The chemical problem at this site was one of mixed character. The target, a bacterial protein annotated as part of a plasmid stabilization system, presented aromatic and aliphatic side chains on its helices and strands, next to loops carrying lysine and arginine. A nanobody covering this surface had to accommodate both greasy and charged groups. Every structure and effect reported here was computed, not measured.

Target sequence: MTFKDVYILKDAVNDLEDGKIFYDQQELGVGDYFWDSVLADMESLMIHAGIHKKSNALHQMLAKRFPYVIYYEIKNDIVYVVAVLPMRRNPVWIIKKLEERS

Starting nanobody sequence: QVQLVESGGGSVQAGGSLRLSCAASGVTGRIAEMGWFRQAPGKQREFVAAIIWGPGHAYYADSVKGRFTITRDNAKNTMYLQMDSLKPEDTAVYYCNAIIYESDDDYSQYWGQGTQVTVSS

Folding the sequences together gives this model.
């Protein structure tokens, strides 16, 4: 089963930019690798969306190479990536962040 | 089950060096990230350094940048923290932490028991 498209919402693009800046501050070039790796993970949602566990009305896919969670929803066979947030963040902070975006 | 065993702690004089190790055993999933945290008496546990397991990229708290180096041996599921130019402020119990993928949509965090590092002036 495949989906029509995967859209990355504005807030999720901002999350990716924040991660890119964070990793580039540690070592120049790592931010690009982070960005490319997470985008490749999102491309897999064309085939695999909907199989991941769901919490707070969002599905959660784990990034393969970076310790981040990709939060997405499905509407009319289209995948919408709502957030890309680090695993080490406080769970209360994560919940608040996701609620602000609904 | 997953166990994290720290080693290499001890006492040194200021300006000295120590090397910590943390070996992860019982891992059936994939390691996402391993890191070091520390807790000094009367203070909250604080982040020190971490290494993202697949790509091997490290990141550090500002207070240790340039003095501490984290590395990993992927084949042994072991990470290391080289601590140079140690200061009395680095005195703390150092805890190993691991984030492990349990499945495609689940992960768990694990902690070691800690190893004491004491830096005297």
């Amino acid at each position: 089963m495949t989906f029509k498209d995967v859209y990355i919402l504005k807030d999720a693009v901002n999350d990716l930019e924040d991660g890119k800046i964070f990793y580039d501050q540690q070592e120049l070039g790592v931010g690009d690798y982070f960005w490319d790796s997470v985008l490749a993970d999102m491309e897999s949602l064309m085939i695999h969306a909907g199989i991941h566990k769901k919490s707070n009305a969002l599905h959660q896919m784990l990034a393969k190479r970076f310790p981040y969670v990709i939060y997405y929803e499905i509407k009319n066979d289209i995948v919408y990536v709502v957030a890309v947030l680090p695993m080490r963040r406080n769970p209360v902070w994560i919940i608040k962040k996701l609620e602000e975006r609904s | 089950q997953v166990q994290l065993v720290e080693s290499g702690g001890g006492s040194v004089q200021a300006g000295g060096s120590l090397r910590l190790s943390c070996a992860a055993s019982g891992v059936t999933g994939r390691i996402a990230e391993m890191g070091w945290f520390r807790q000094a008496p009367g203070k909250q546990r604080e982040f020190v350094a971490a290494i993202i397991w697949g790509p091997g990229h490290a990141y550090y708290a500002d207070s240790v940048k340039g003095r501490f180096t984290i590395t990993r041996d992927n084949a042994k599921n072991t990470m290391y923290l080289q601590m140079d130019s140690l200061k009395p402020e680095d005195t703390a119990v150092y805890y190993c932490n691991a984030i492990i993928y349990e499945s495609d949509d689940d992960y768990s965090q694990y902690w070691g028991q800690g190893t004491q590092v004491t830096v005297s002036s």

Residues were numbered sequentially along each chain, not by an antibody convention. In the starting model, the binder's CDR2 lay against target Phe22, Tyr23, Gln26, Val30, Tyr33, Phe66 and Pro67, while CDR3 covered target Lys53, Leu62, Val69 and Met87. Target Arg88 was surrounded by binder Glu33, Phe37, Asn97 and Ile99. Each mutant was made from, and compared with, the best design so far, termed the current lead.

The H57F mutation replaced a CDR2 histidine that rested against target Val30 and Tyr33. In the prediction, this mutant behaved as an improved binder, and it became the current lead. Phe57 retained Val30 and exchanged Tyr33 for target Tyr23, Gln26 and Glu27. A nonpolar ring probably suited this helical surface better than an imidazole, whose nitrogens are costly to shield from water without hydrogen-bonding partners.

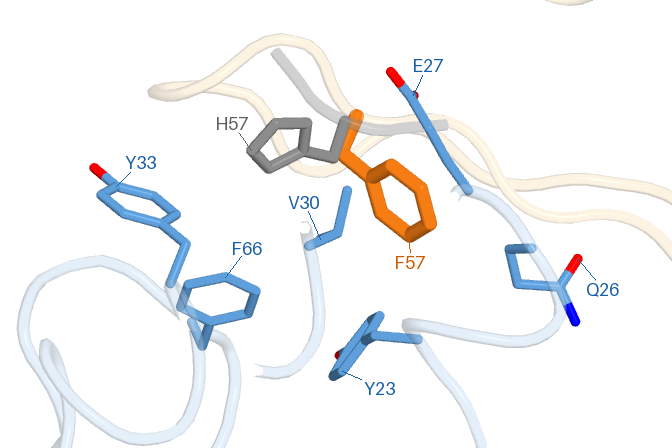
Close-up of H57F, with the old side chain in gray, the new one in orange and target residues, including Tyr23, Gln26, Glu27, Val30 and Tyr33, in blue. Throughout, dashed lines are the polar contacts of just the one model drawn; the text counts only contacts that most of the models share.

Q109E placed an acid in CDR3, where the glutamine had only grazed target Met87 and Arg88. The mutation was computed to be affinity-neutral and was not retained. Glu109 formed a salt bridge with Arg88, while binder Arg30 lost its hydrogen bond to the backbone of target Lys64. The gain and loss may have offset each other, or a second carboxylate may have offered little to an arginine already paired with binder Glu33.

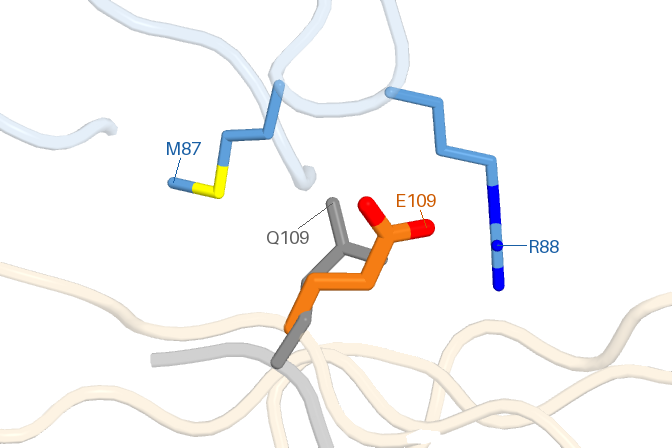
Close-up of Q109E with target Met87 and Arg88.

Y107R altered a CDR3 tyrosine that lay across target Leu62, Val69 and Met87. The predicted strength of binding persisted, and the current lead stayed as it was. Arg107 kept Leu62 and Met87 but not Val69, and binder Asp104 gained a main-chain hydrogen bond with Leu62. The long aliphatic stem of arginine plausibly stood in for part of the ring.

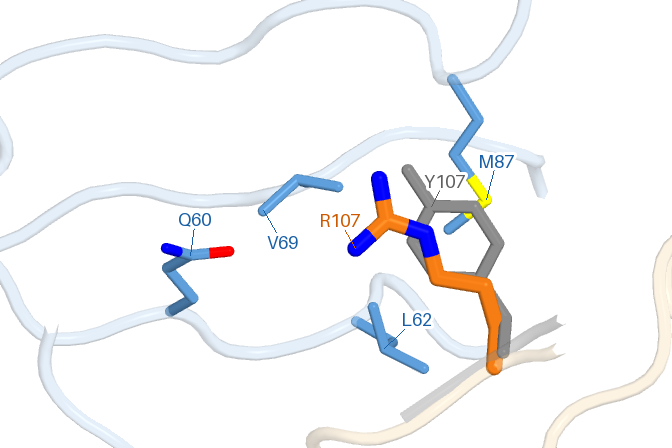
Close-up of Y107R with target Gln60, Leu62, Val69 and Met87.

E33A truncated the CDR1 glutamate that touched target Pro67 and formed a salt bridge with target Arg88. The mutant lost a great deal of predicted affinity and was discarded. No reliable bound arrangement emerged, so new contacts could not be assigned. Removing the carboxylate presumably left Arg88 without a countercharge among the binder side chains around it.

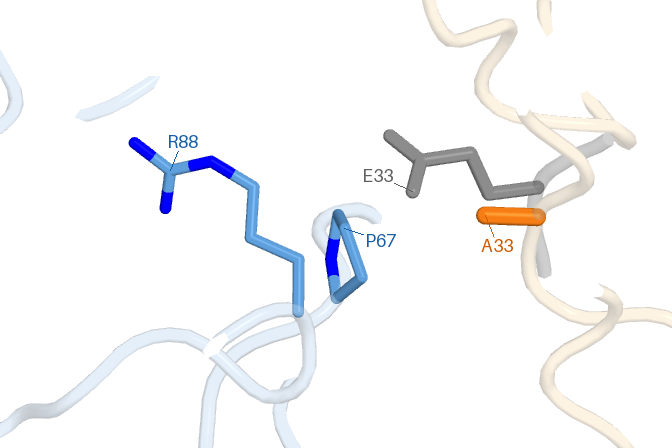
Close-up of E33A with target Pro67 and Arg88.

D105T changed a CDR3 aspartate that contacted target His52 and Lys53 and hydrogen-bonded to the Lys53 backbone. With this mutation, the computed verdict for binding was no change, and the current lead was kept. Thr105 touched only His52, which suggested that the aspartate's interactions with Lys53 contributed little.

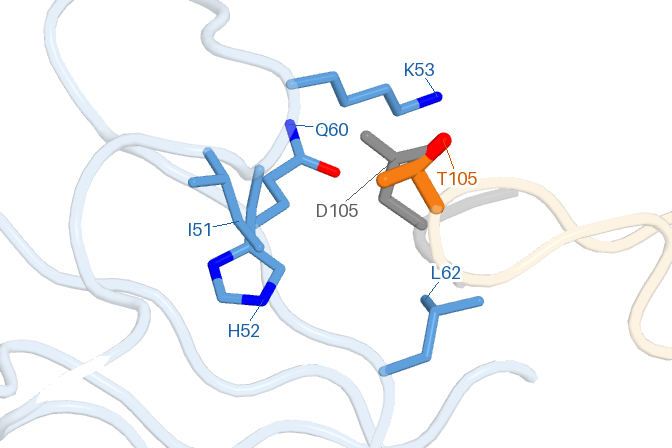
Close-up of D105T with target Ile51, His52, Lys53, Gln60 and Leu62.

E33R reversed the charge of the binder glutamate beside target Pro67 and Arg88. The mutant was modelled as a severely compromised binder and was set aside. Again the complex could not be placed with confidence. Repulsion between the arginines was plausible, but because alanine had also fared badly, loss of the acidic partner for Arg88 was the simplest explanation for both results.

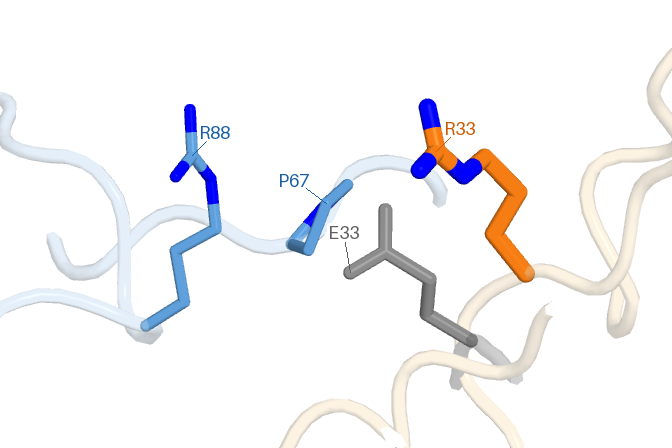
Close-up of E33R with target Pro67 and Arg88.

F57W and S103L were introduced together. Binder Phe57 had contacted target Tyr23, Gln26, Glu27 and Val30, whereas Ser103 in CDR3 had only brushed target Leu62. The pair was predicted to be affinity-reducing and was not carried forward. Trp57 lay instead against target Val30, Tyr33 and Phe66, and Leu103 found no stable partner. Binder Pro55 lost contact with Tyr33, and binder Asp105 lost its contact and hydrogen bond with target Lys53. The larger indole may have crowded Pro55, although the effects of the two mutations could not be separated.

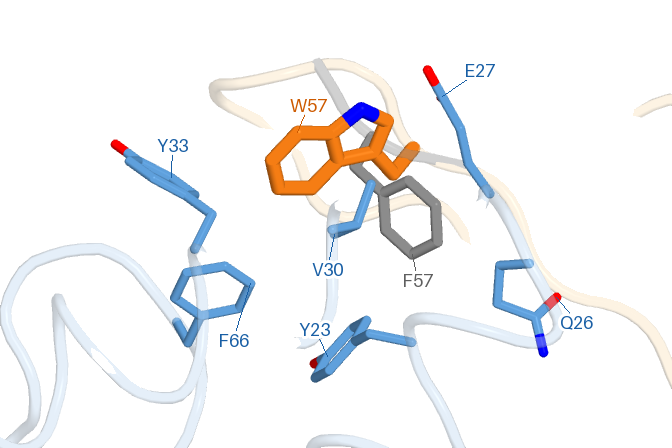
Close-up of F57W with target Tyr23, Gln26, Glu27, Val30, Tyr33 and Phe66.

D104S removed a CDR3 charge from a residue in marginal contact with target Leu62. The modelled strength of binding held steady, leaving the current lead in place. Ser104 made a main-chain hydrogen bond with Leu62, while binder Tyr107 drew away from target Val69. Since the new bond used only backbone atoms, it probably reflected a small shift of the loop with no net benefit.

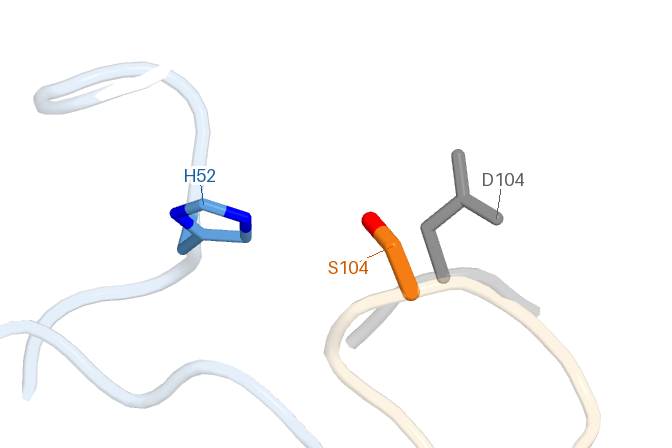
Close-up of D104S with target His52.

D105I and D106R replaced adjacent CDR3 aspartates. Asp105 had touched target His52 and Lys53 and bonded to the Lys53 backbone, and Asp106 had formed a salt bridge with that lysine. The double mutant lost predicted affinity and was dropped. Ile105 retained only His52, and Arg106 merely skimmed target Leu62. Threonine had shown the same contact at position 105 without penalty, so suspicion fell on the broken salt bridge and the positive charge placed near Lys53, though D106R was not tested alone.

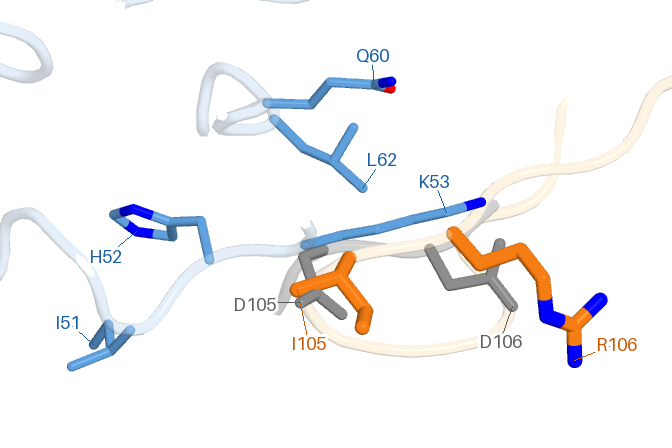
Close-up of D105I and D106R with target Ile51, His52, Lys53, Gln60 and Leu62.

F57M substituted a flexible thioether for the binder ring that met target Tyr23, Gln26, Glu27 and Val30. The predicted verdict for binding was impairment, so Phe57 remained. Met57 reached only Tyr23 and Val30, and binder Pro55 lost contact with target Tyr33. Methionine's flexibility may have given the neighbouring part of CDR2 less support, and hydrophobicity alone appeared insufficient here.

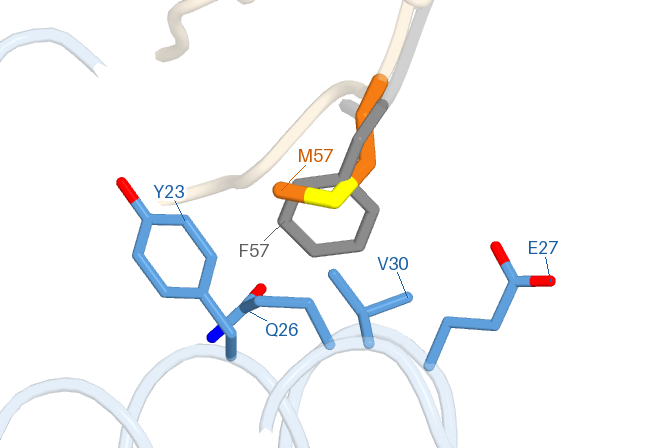
Close-up of F57M with target Tyr23, Gln26, Glu27 and Val30.

F57W was next combined with Y101H. Binder Phe57 had covered target Tyr23, Gln26, Glu27 and Val30, while Tyr101 in CDR3 had contacted target Leu62 and Met87 and hydrogen-bonded to the backbone of target Ala63 and Phe66. In the model, this mutant behaved as a much poorer binder, and it was not adopted. Trp57 again moved to target Val30, Tyr33 and Phe66. His101 kept Leu62 and Met87 but not the hydrogen bonds. Binder Arg30 lost its bond to the target Lys64 backbone, and binder Asp104 gained a main-chain bond with Leu62. Tryptophan had now appeared in two weaker mutants, which cast doubt on it without establishing either mutation's share of the loss.

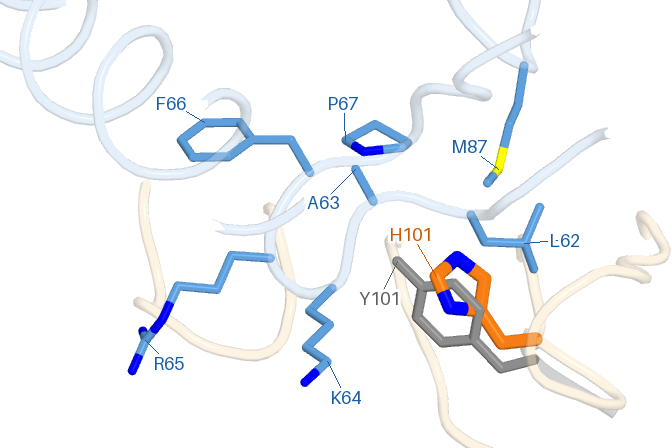
Close-up of Y101H with target Leu62, Ala63, Lys64, Arg65, Phe66, Pro67 and Met87.

D105H put an imidazole in place of the binder aspartate that adjoined target His52 and Lys53 and bonded to the Lys53 backbone. The mutation was predicted to be affinity-neutral and was not taken up. His105 gave up those interactions and leaned on target Ile51. Together with the threonine result, this suggested a permissive position at the edge of the interface.

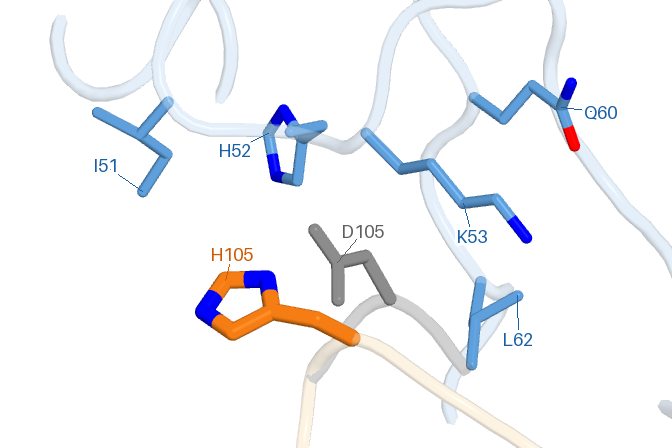
Close-up of D105H with target Ile51, His52, Lys53, Gln60 and Leu62.

I52F enlarged a CDR2 side chain seated among target Tyr23, Phe66 and Pro67. The computed strength of binding shrank sharply, and the mutant was rejected. The model yielded no trustworthy complex from which to read contacts. Isoleucine probably filled this hydrophobic recess already, leaving no room for a rigid phenyl ring.

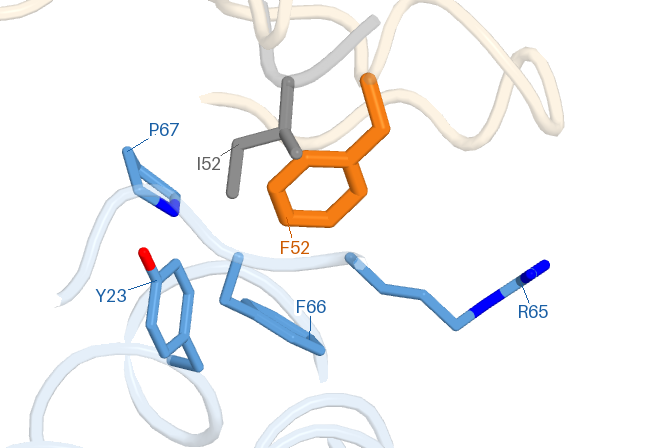
Close-up of I52F with target Tyr23, Arg65, Phe66 and Pro67.

P55I replaced the CDR2 proline that rested on target Tyr33. The mutant gained predicted affinity and became the current lead, now carrying H57F and P55I. Ile55 kept Tyr33 and also reached target Phe66. Elsewhere, binder Asp105 gained a hydrogen bond from its backbone to target Gln60, and binder Tyr101 lost its bond to the Phe66 backbone. The branched side chain probably buried more of the aromatic patch than proline could, though greater backbone freedom may also have helped.

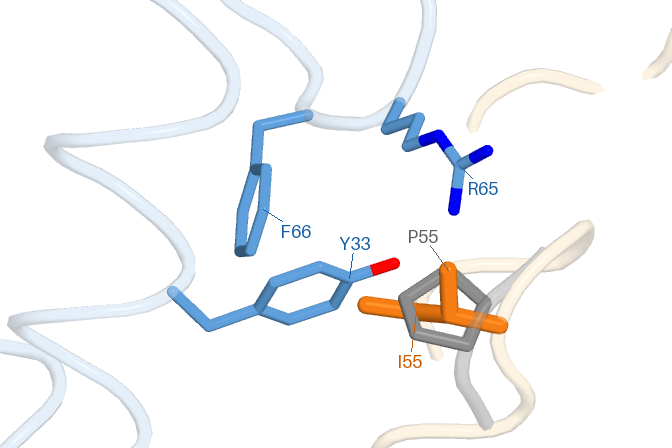
Close-up of P55I with target Tyr33, Arg65 and Phe66.

D106Y and Y107R together altered the binder's salt bridge to target Lys53 and the ring covering target Leu62, Val69 and Met87. The modelled verdict was substantial impairment, and neither mutation was kept. Tyr106 made only a glancing contact with Leu62, while Arg107 touched Met87 and hydrogen-bonded to its backbone. Binder Glu33 lost contact with target Pro67, and the hydrogen bonds from binder Tyr101 to the target Lys64 backbone and from binder Asp105 to target Gln60 disappeared. Y107R alone had been tolerated in the preceding lead, so loss of Asp106 was again suspected, although the combination or the changed background could have been responsible.

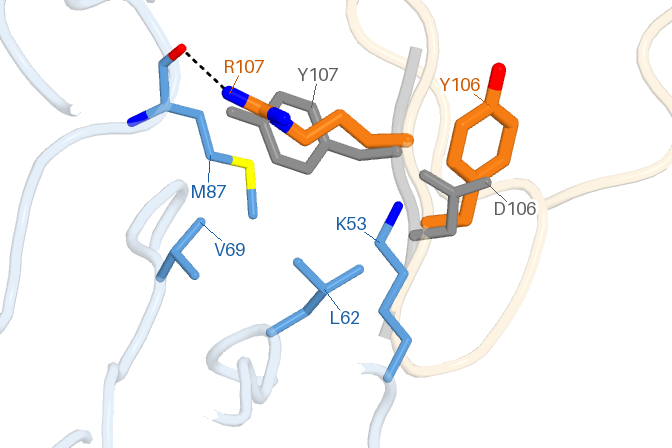
Close-up of Y107R and D106Y with target Lys53, Leu62, Val69 and Met87.

F57L and S103G changed the binder ring facing target Tyr23, Gln26, Glu27 and Val30 and the serine at the fringe of target Leu62. The mutant was predicted to behave as a binder equivalent to the current lead, which it did not replace. Leu57 contacted Tyr23 and Val30, Gly103 still only grazed Leu62, and binder Tyr107 gained a hydrogen bond to the target Met87 backbone. Leucine thus touched the same residues as methionine had, without the penalty. Its more compact shape, the presence of Ile55 or compensation by Gly103 could each have accounted for the difference.

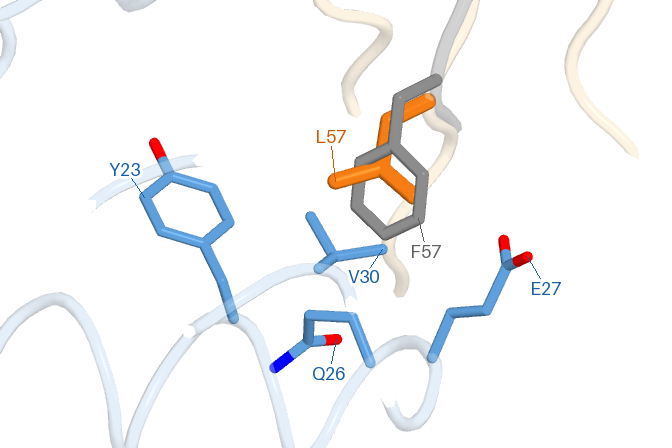
Close-up of F57L with target Tyr23, Gln26, Glu27 and Val30.

Y107I exchanged the binder tyrosine over target Leu62, Val69 and Met87 for a shorter aliphatic residue. The mutation was computed to be strongly affinity-reducing and was abandoned. Ile107 kept Leu62 and Met87, while the hydrogen bonds from binder Tyr101 to the target Lys64 backbone and from binder Asp105 to target Gln60 were lost. Losing Val69 did not explain the result, since arginine had done the same without cost. A short, β-branched side chain may instead have disturbed the CDR3 conformation that longer ones supported.

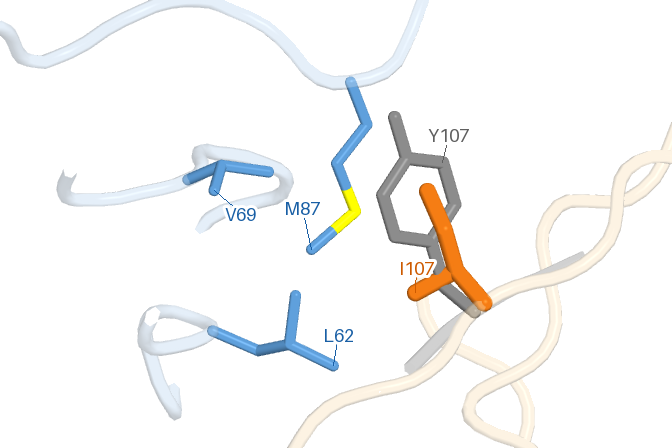
Close-up of Y107I with target Leu62, Val69 and Met87.

Y101E and S103T were made together in CDR3. In the current lead, Tyr101 had contacted target Leu62 and Met87 and hydrogen-bonded to the backbone of target Ala63 and Lys64, and Ser103 had lightly touched Leu62. The predicted strength of binding grew, and this mutant became the current lead. Glu101 touched only Leu62, and Thr103 had no persistent target contact. Binder Asp105 lost side-chain packing with target Lys53, and binder Tyr107 lost contact with Leu62. These contacts did not explain the gain. A negative charge near target Lys64 and Arg65 might have been favorable, but no salt bridge was seen, and neither mutation was tested alone.

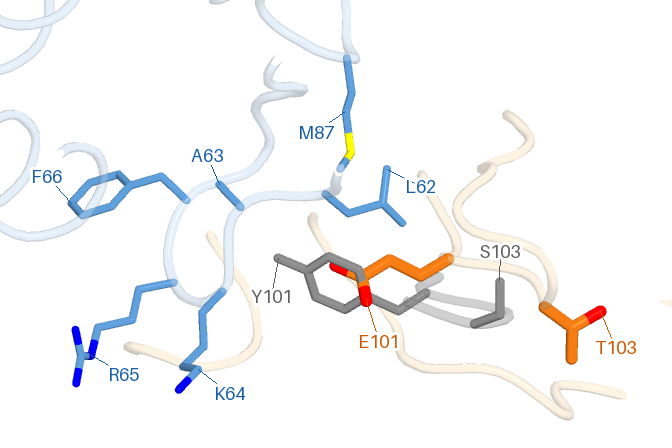
Close-up of Y101E and S103T with target Leu62, Ala63, Lys64, Arg65, Phe66 and Met87.

The best design overall carried H57F, P55I, Y101E and S103T. Its interface was modelled with confidence, and it was predicted to bind far better than the starting nanobody.

Final sequence: QVQLVESGGGSVQAGGSLRLSCAASGVTGRIAEMGWFRQAPGKQREFVAAIIWGIGFAYYADSVKGRFTITRDNAKNTMYLQMDSLKPEDTAVYYCNAIIEETDDDYSQYWGQGTQVTVSS

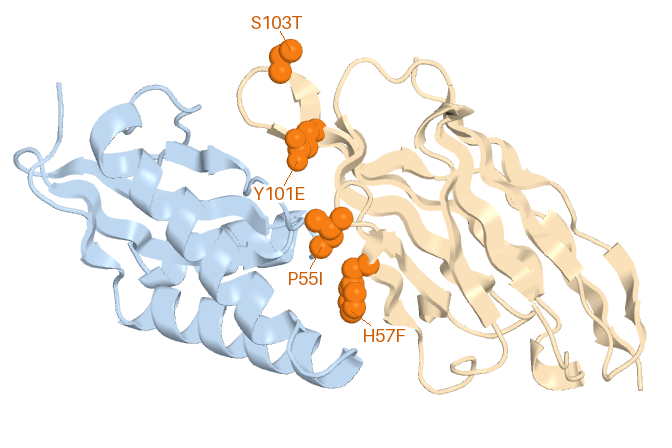
The whole final complex, with the target in pale blue, the binder in pale orange and the side chains that differ from the start as orange spheres.

Taken together, the predictions favored a binder that met the target's aromatic patch with closely sized nonpolar residues and its basic side chains with acids. In CDR2, they favored isoleucine at position 52 among target Tyr23, Phe66 and Pro67, isoleucine at 55 against target Tyr33 and Phe66, and phenylalanine at 57 beside target Tyr23 and Val30, with leucine a possible alternative. Binder Glu33 opposite target Arg88 was the clearest charge preference, and Asp106 opposite target Lys53 was supported less directly, through double mutants. Position 107 appeared to need a long side chain reaching target Met87, with tyrosine retained and arginine tolerated on its own. Glu101 and Thr103 were favored as a pair, while the single mutations at 104, 105 and 109 made little difference, even when they added a hydrogen bond or salt bridge. The predictions argued against removing or reversing the charge at 33, phenylalanine at 52, methionine at 57 and isoleucine at 107, and, with less certainty, against tryptophan at 57 or giving up the acid at 106.